# Replacements in an antibody Fv against a DUF370 protein

The target was a DUF370 domain-containing protein from Chloroflexota.

Target sequence: MDQLWLGYDGLTVRYADVAVILHYHPSLDARIIRAYGRVPTNVRTIVVTGEGVYLPSSWSIDHLRQRLRYWRGARA

Starting Fv, numbered sequentially along each chain: VH: QVQLVESGGGVVQPGRSLRLSCAASGFTFRNLQMHWVRQAPGKGLEWVAVIYAYSSSKSYIESVKGRFTISRDNSKNTLYLQMNSLRVEDTAVYYCALEGFTSKYSLMNWGQGTLVTVSS VL: DVVMTQSPLSLAVTLGQPASISCRSTQSLVDSDGDIELNWFQQRPGQSPRRLIYKGSKRDSGVPDRFSGSESGTDFTLKISRVEAEDVGLYYCMQNLKLPITFGQGTKVEIK

Computed backbone of the complex, before any changes:
Amino acid sequence: MDQLWLGYDGLTVRYADVAVILHYHPSLDARIIRAYGRVPTNVRTIVVTGEGVYLPSSWSIDHLRQRLRYWRGARA
Amino acid sequence: QVQLVESGGGVVQPGRSLRLSCAASGFTFRNLQMHWVRQAPGKGLEWVAVIYAYSSSKSYIESVKGRFTISRDNSKNTLYLQMNSLRVEDTAVYYCALEGFTSKYSLMNWGQGTLVTVSS
Amino acid sequence: DVVMTQSPLSLAVTLGQPASISCRSTQSLVDSDGDIELNWFQQRPGQSPRRLIYKGSKRDSGVPDRFSGSESGTDFTLKISRVEAEDVGLYYCMQNLKLPITFGQGTKVEIK
């Protein structure tokens, strides 16, 4: 599967588009709102795309990093 | 360079439907949220709707909820506004506009507009 | 909803004289980055809106330096230092901090 589910209804991102994974911090709220329209409940992690889109995730940062590593390894 | 071209406007009777299109070029369409903004003749600007690139989220002004549907086709680089149950007060020039990744680019790029006239 | 109130709604100005347009919001427009989500637009007769100012005070590329924006709390001002004939048209403030995005009522600028 080429898409990573971020834990919110309908919110996926292509693995190839993921550039950076960050811990959530309230200072990022404006960026999340610009991309998603609101700050959803239980945000733990932010996925930043290569074009600079900040997407919220309810998954832990370690969980998302593990999924990204498996995807990259499976395509090597 | 960014280009946005609206089409599909016309004259329709109240209660009828119309679909507007906005053809986009000069940027990676699938990655950016898009807006519709309208302006009734001789009146001010009114935001209508937004569609986000990475979520199923859509938002509308209250007066069009349940009647208008914003959508996009990323394979055709096209934004749509399906307008059902049209009313005389929906008469306006409709613009599509680009939301950027930062406030520096937000609503910086607009199309030329397409006129929708709702009259009996 | 965030209400944006412009004044005046109509302004007749002598060529070469200054013009000032006020806009007030019902709440703070400062986002989590510390940026002010207030924009000014110009709409010349028969044309699409053109953004002049973003983040309260920053001019877009290609906008003449006779246009300036300033802010104090929830009060915002667009100034034209010396009005030219090409400045005739409608001017709108807009907030993009919260949905729904809202505009002021518009100010018509004319040459008298």

All structures and binding effects here were computed rather than measured, and they may be mistaken.

## Trial 1: light Ser32Val

Light Ser32, in CDR-L1, lay against target Ser27 and hydrogen-bonded to the helical backbone at target Ser27, Asp29 and Ala30. With valine there, predicted affinity decreased relative to the parent sequence, the best design so far. The variant could not be placed reliably and was dropped. Valine has no hydroxyl, so losing those hydrogen bonds was the likely cause.

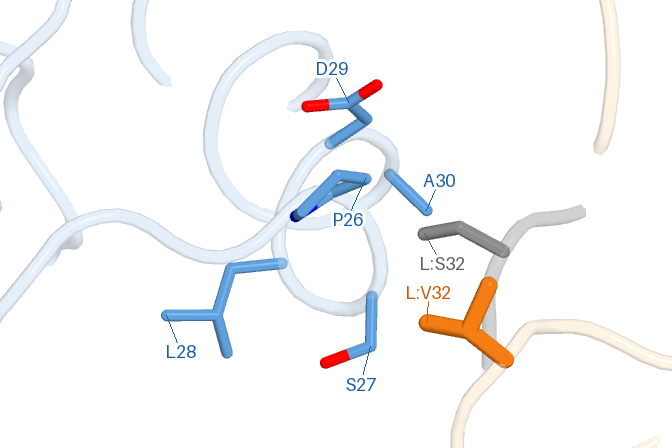
Light Ser32Val, with the old side chain in gray, the new one in orange and target Pro26 through Ala30 in blue. The close-ups each come from a single predicted structure, whose polar contacts are dashed; only those that persist from model to model count as bonds in the text.

## Trial 2: light Asp33Glu

Next door, light Asp33 formed a salt bridge with target Arg31. The binding outlook for Asp33Glu was likely positive, and the replacement was kept. Glutamate preserved the bridge and also packed against that arginine, while light Ser32 gained contact with target Asp29. The extra methylene probably let the same charge sit more snugly against the helix.

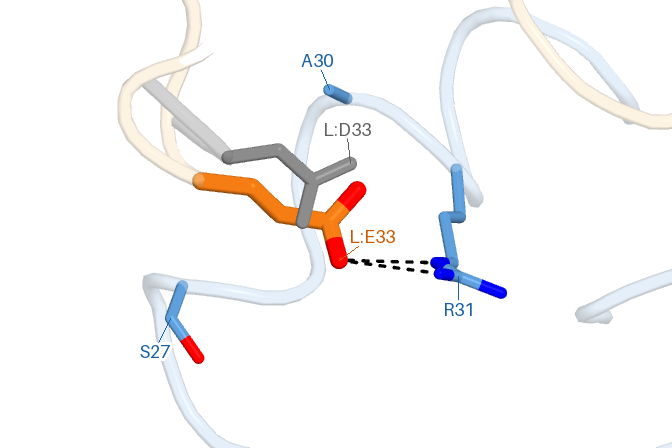
Light Asp33Glu beside target Ser27, Ala30 and Arg31.

## Trial 3: heavy Tyr54Phe

Heavy Tyr54, in CDR-H2, rested on the target strand residues Val53 and Leu55. Modeling suggested that, upon Tyr54Phe, the binder roughly retained its affinity, and the parent sequence stood. Phenylalanine covered the same hydrophobic pair, implying that the ring was sufficient in this background.

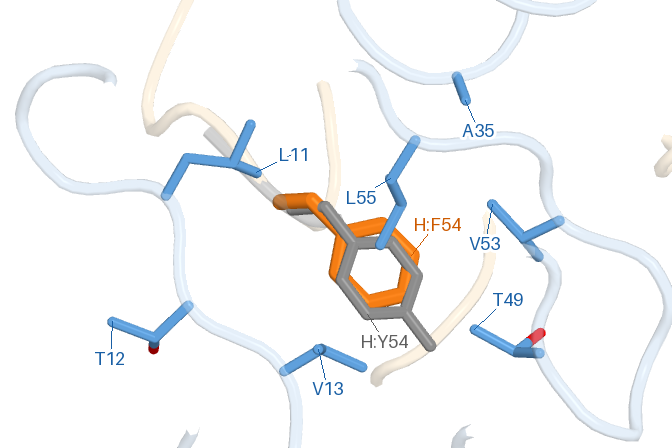
Heavy Tyr54Phe among target residues including Val13, Val53 and Leu55.

## Trial 4: heavy Tyr52Trp

Heavy Tyr52, also in CDR-H2, lay across target Ala35, Tyr36 and Gly37, where a helix gave way to a loop. With tryptophan in its place, affinity was expected to stay about level, so tyrosine remained. The indole hydrogen-bonded to the backbone of target Ile33 and still covered target Tyr36 and Gly37, but not Ala35. Heavy Tyr54 also reached target Leu11. The gains and the loss may have cancelled.

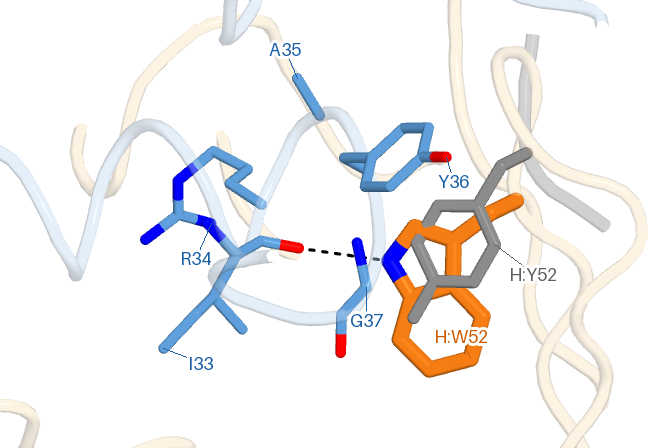
Heavy Tyr52Trp with target Ile33 through Gly37.

## Trial 5: light Glu33Tyr

Light Glu33 held target Arg31 through both packing and a salt bridge. The Glu33Tyr variant's modelled grip was looser than before, and glutamate stayed. No dependable bound arrangement emerged, but a bulky neutral ring was presumably a poor substitute for a carboxylate facing arginine.

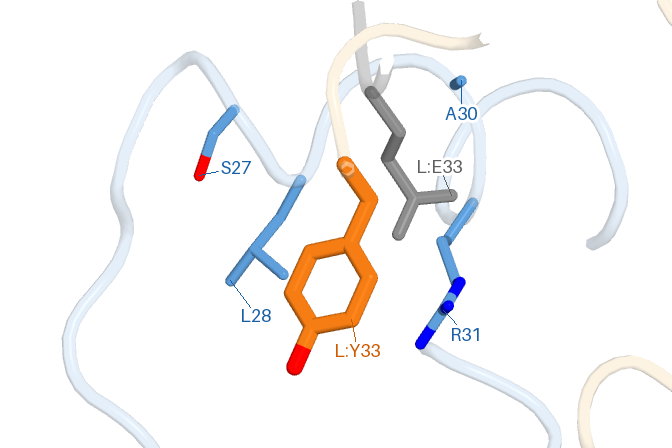
Light Glu33Tyr near target Ser27, Leu28, Ala30 and Arg31.

## Trial 6: heavy Ser57Asn

Heavy Ser57, in CDR-H2, hydrogen-bonded to the target loop residue Arg38. With Ser57Asn, computed affinity rose, and the variant became the parent sequence. Asparagine bonded instead to the backbone of target Tyr36 and nestled against that residue. The longer amide apparently gained enough there to outweigh both the old bond and one lost between heavy Gln33 and the backbone of target Arg34.

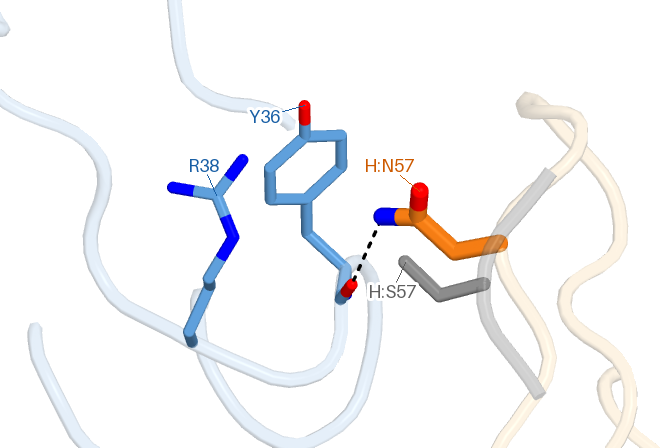
Heavy Ser57Asn with target Tyr36 and Arg38.

## Trial 7: heavy Ala53Pro

Heavy Ala53 sat between the two CDR-H2 tyrosines and made no lasting contact with the target. For the proline variant, predicted affinity increased relative to the parent sequence, and it was carried forward.

Proline only grazed target Ala35, but the surrounding contacts shifted. Heavy Gln33 moved its hydrogen bond from the backbone of target Ala35 to that of Arg34, heavy Tyr52 gained contact with target Arg34, and heavy Arg30 stopped packing against target Arg14. Because proline restricts the backbone, the benefit plausibly came from shaping the loop.

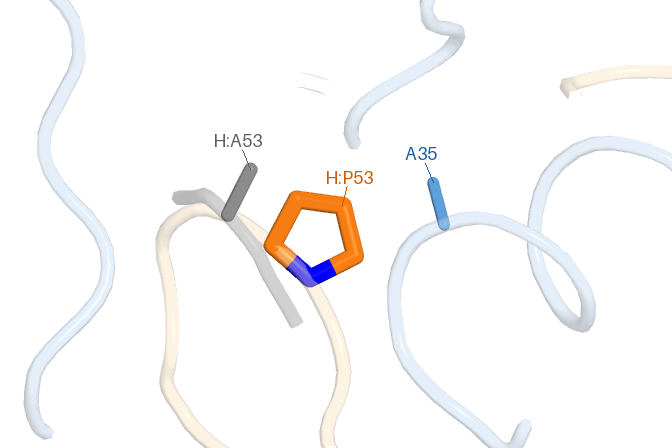
Heavy Ala53Pro beside target Ala35.

## Trial 8: heavy Tyr54Phe

Heavy Tyr54 still rested on target Val53 and Leu55 when phenylalanine was tried in the updated parent sequence. The predicted binding outlook was strongly negative, and the replacement was rejected.

The ring kept both partners, and heavy Ser55 even gained a hydrogen bond to the backbone of target Tyr36, so the contacts did not explain the drop. Heavy Asn57 and Pro53 had arrived since trial 3, and the altered loop may have depended more on the hydroxyl. A neutral result in one background did not carry over to another.

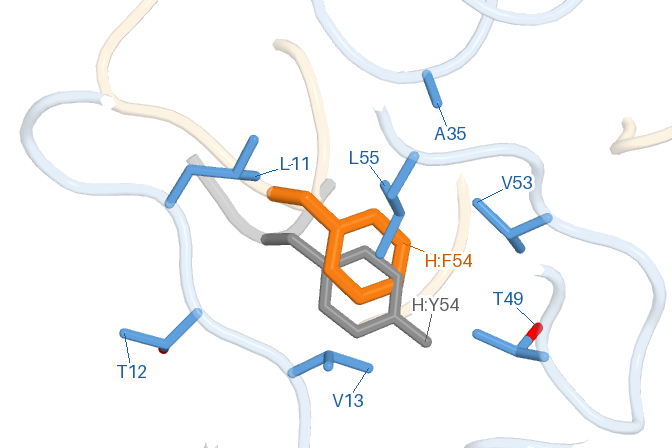
Heavy Tyr54Phe with target residues including Ala35, Val53 and Leu55.

## Trial 9: heavy Tyr52Val

Heavy Tyr52 by now spanned target Arg34 through Gly37. Modeling suggested that, upon Tyr52Val, the binder lost a great deal of affinity, so the parent sequence was unchanged. Valine reached only target Tyr36 and Gly37. Heavy Asn31 gained contact with target Val53, while target Ala35 picked up packing from heavy Pro53 and a main-chain hydrogen bond with heavy Tyr54. These additions apparently could not replace a broad ring over the helix end.

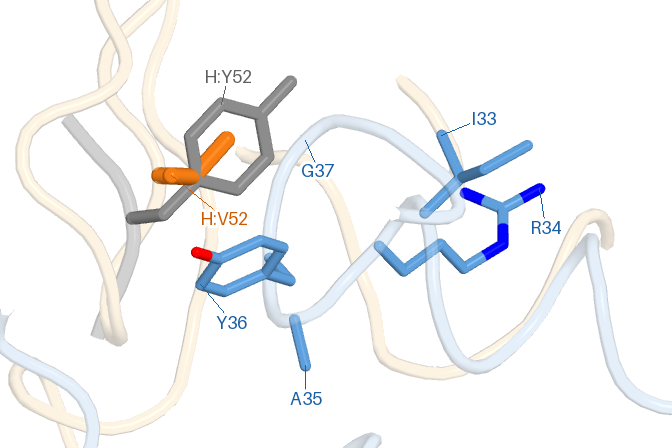
Heavy Tyr52Val alongside target Ile33 through Gly37.

## Trial 10: heavy Tyr54His

This replacement put histidine where heavy Tyr54 covered target Val53 and Leu55. Affinity was expected to decrease sharply, and tyrosine was retained. Histidine touched only target Leu55. A smaller, more polar ring probably suited this hydrophobic patch less well, although trial 8 suggested that covering the patch was not enough by itself.

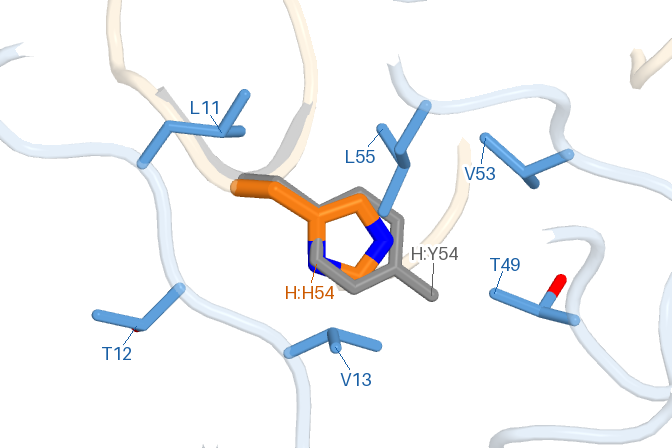
Heavy Tyr54His near target residues including Thr49, Val53 and Leu55.

## Trial 11: heavy Tyr52Ser

Serine took the place of heavy Tyr52, the ring lying over target Arg34 through Gly37. The variant's predicted grip was far looser than before, and it was discarded. Its position on the target was too uncertain to read contacts from. As with valine, the likely problem was the missing aromatic surface, which tryptophan had preserved.

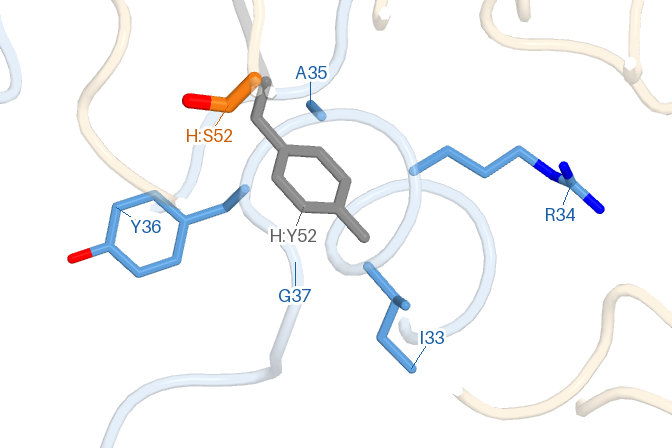
Heavy Tyr52Ser, laid onto the pose of the parent sequence, with target Ile33 through Gly37.

## Trial 12: light Glu37Asp

Light Glu37, in CDR-L1, only brushed target Arg34 in this parent sequence. With Glu37Asp, computed affinity stayed about where it was, and the replacement was not adopted. Aspartate formed a salt bridge with that arginine, and heavy Gln33 packed against it too. The contacts did not explain the lack of gain, but either acid seemed acceptable here.

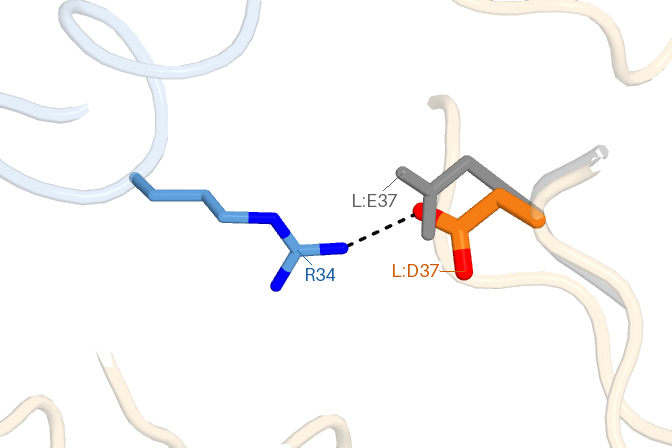
Light Glu37Asp with target Arg34.

## Trial 13: heavy Tyr52Trp + heavy Ser55Tyr + heavy Ser103Gln

Heavy Tyr52 covered target Arg34 through Gly37, heavy Ser55 touched target Tyr36, and heavy Ser103, in CDR-H3, grazed target Arg34. With all three replaced, predicted affinity decreased greatly relative to the parent sequence, and none was kept.

Tryptophan hydrogen-bonded to the backbone of target Ile33 and Arg34 and lay over target Ala35 through Gly37. Heavy Tyr55 met target Gly10 instead of Tyr36, heavy Gln103 found no steady partner, and heavy Arg30 lost its salt bridge to target Asp17. Two enlarged side chains may have crowded CDR-H2, but no single replacement could be blamed, and tryptophan had been tried alone only in an earlier background.

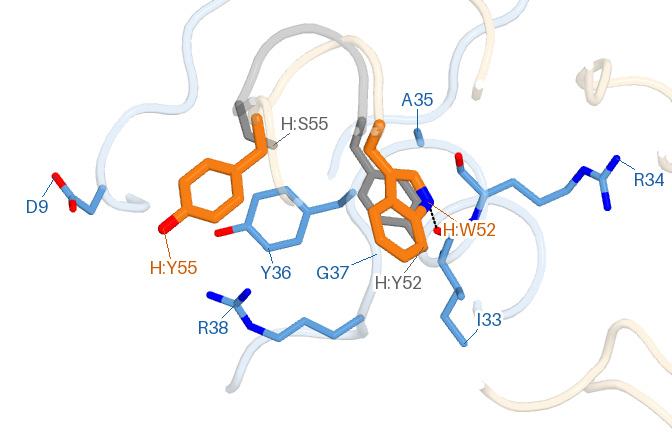
Heavy Tyr52Trp + heavy Ser55Tyr with target Asp9 and Ile33 through Arg38.

## Trial 14: heavy Asn31Ile

Heavy Asn31, in CDR-H1, hydrogen-bonded to the target loop residue Glu51. The binding outlook for Asn31Ile was likely positive, and it joined the parent sequence. Isoleucine traded the hydrogen bond for packing against the same glutamate. A hydrogen bond that competes with water can be worth little, so nonpolar contact with the glutamate's methylenes may have been the better bargain.

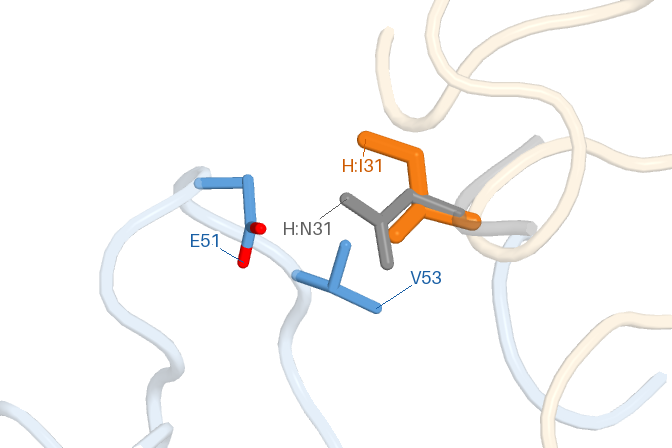
Heavy Asn31Ile beside target Glu51 and Val53.

## Trial 15: heavy Gly100Ile + heavy Phe101His + light Asp60Ala

In CDR-H3, heavy Gly100 skimmed target Arg34 and heavy Phe101 rested on target Gly52 and Val53. Light Asp60, in CDR-L2, had no persistent target contact. Modeling suggested that, upon these replacements, the binder gained affinity, and all three were kept.

Heavy His101 lay against target Arg34 and hydrogen-bonded to it through its own backbone. Heavy Thr102 took over target Gly52 and Val53 and bonded to the backbone of target Glu51. Neither heavy Ile100 nor light Ala60 engaged the target steadily. CDR-H3 seemed to have rearranged to hold both helix and strand, though no replacement could be credited alone.

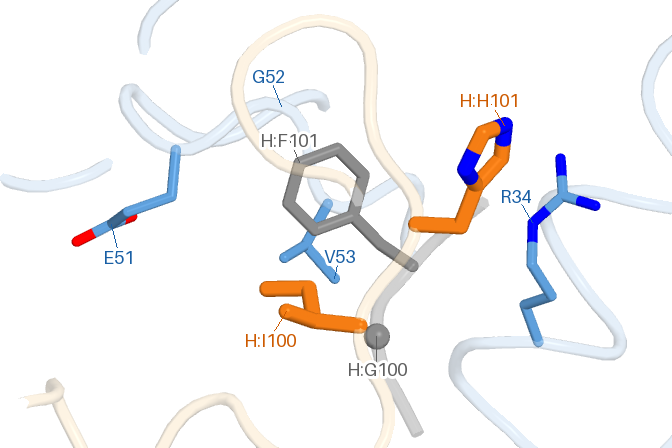
Heavy Gly100Ile + heavy Phe101His with target Arg34, Glu51, Gly52 and Val53.

## The final design and what the target wanted

The best design carried heavy Asn31Ile + Ala53Pro + Ser57Asn + Gly100Ile + Phe101His and light Asp33Glu + Asp60Ala. It was predicted to bind far better than the start, with a confidently modelled interface.

Final Fv: VH: QVQLVESGGGVVQPGRSLRLSCAASGFTFRILQMHWVRQAPGKGLEWVAVIYPYSSNKSYIESVKGRFTISRDNSKNTLYLQMNSLRVEDTAVYYCALEIHTSKYSLMNWGQGTLVTVSS VL: DVVMTQSPLSLAVTLGQPASISCRSTQSLVDSEGDIELNWFQQRPGQSPRRLIYKGSKRASGVPDRFSGSESGTDFTLKISRVEAEDVGLYYCMQNLKLPITFGQGTKVEIK

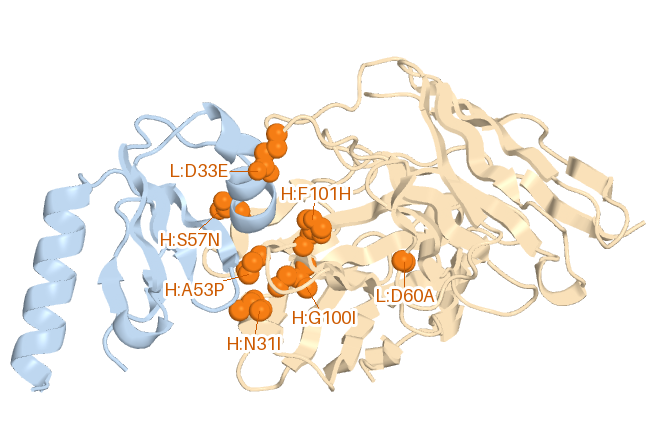
The whole final complex, with the target in pale blue, the binder in pale orange and side chains differing from the start as orange spheres.

Along the target's helical surface, the predictions favored a polar, acidic CDR-L1: serine at light 32 to bond with the backbone, glutamate at light 33 for target Arg31 and Arg34, and either acid at light 37. In CDR-H2 they favored a large aromatic at heavy 52 over the helix end, proline at heavy 53, tyrosine at heavy 54 on target Val53 and Leu55, and asparagine at heavy 57 against target Tyr36. They also favored isoleucine at heavy 31 against target Glu51, and a CDR-H3 reaching both target Arg34 and the Glu51 to Val53 stretch.

The predictions argued against removing the hydroxyl at light 32 or the charge at light 33, shrinking heavy 52, or putting phenylalanine or histidine at heavy 54 once heavy Pro53 and Asn57 were in place.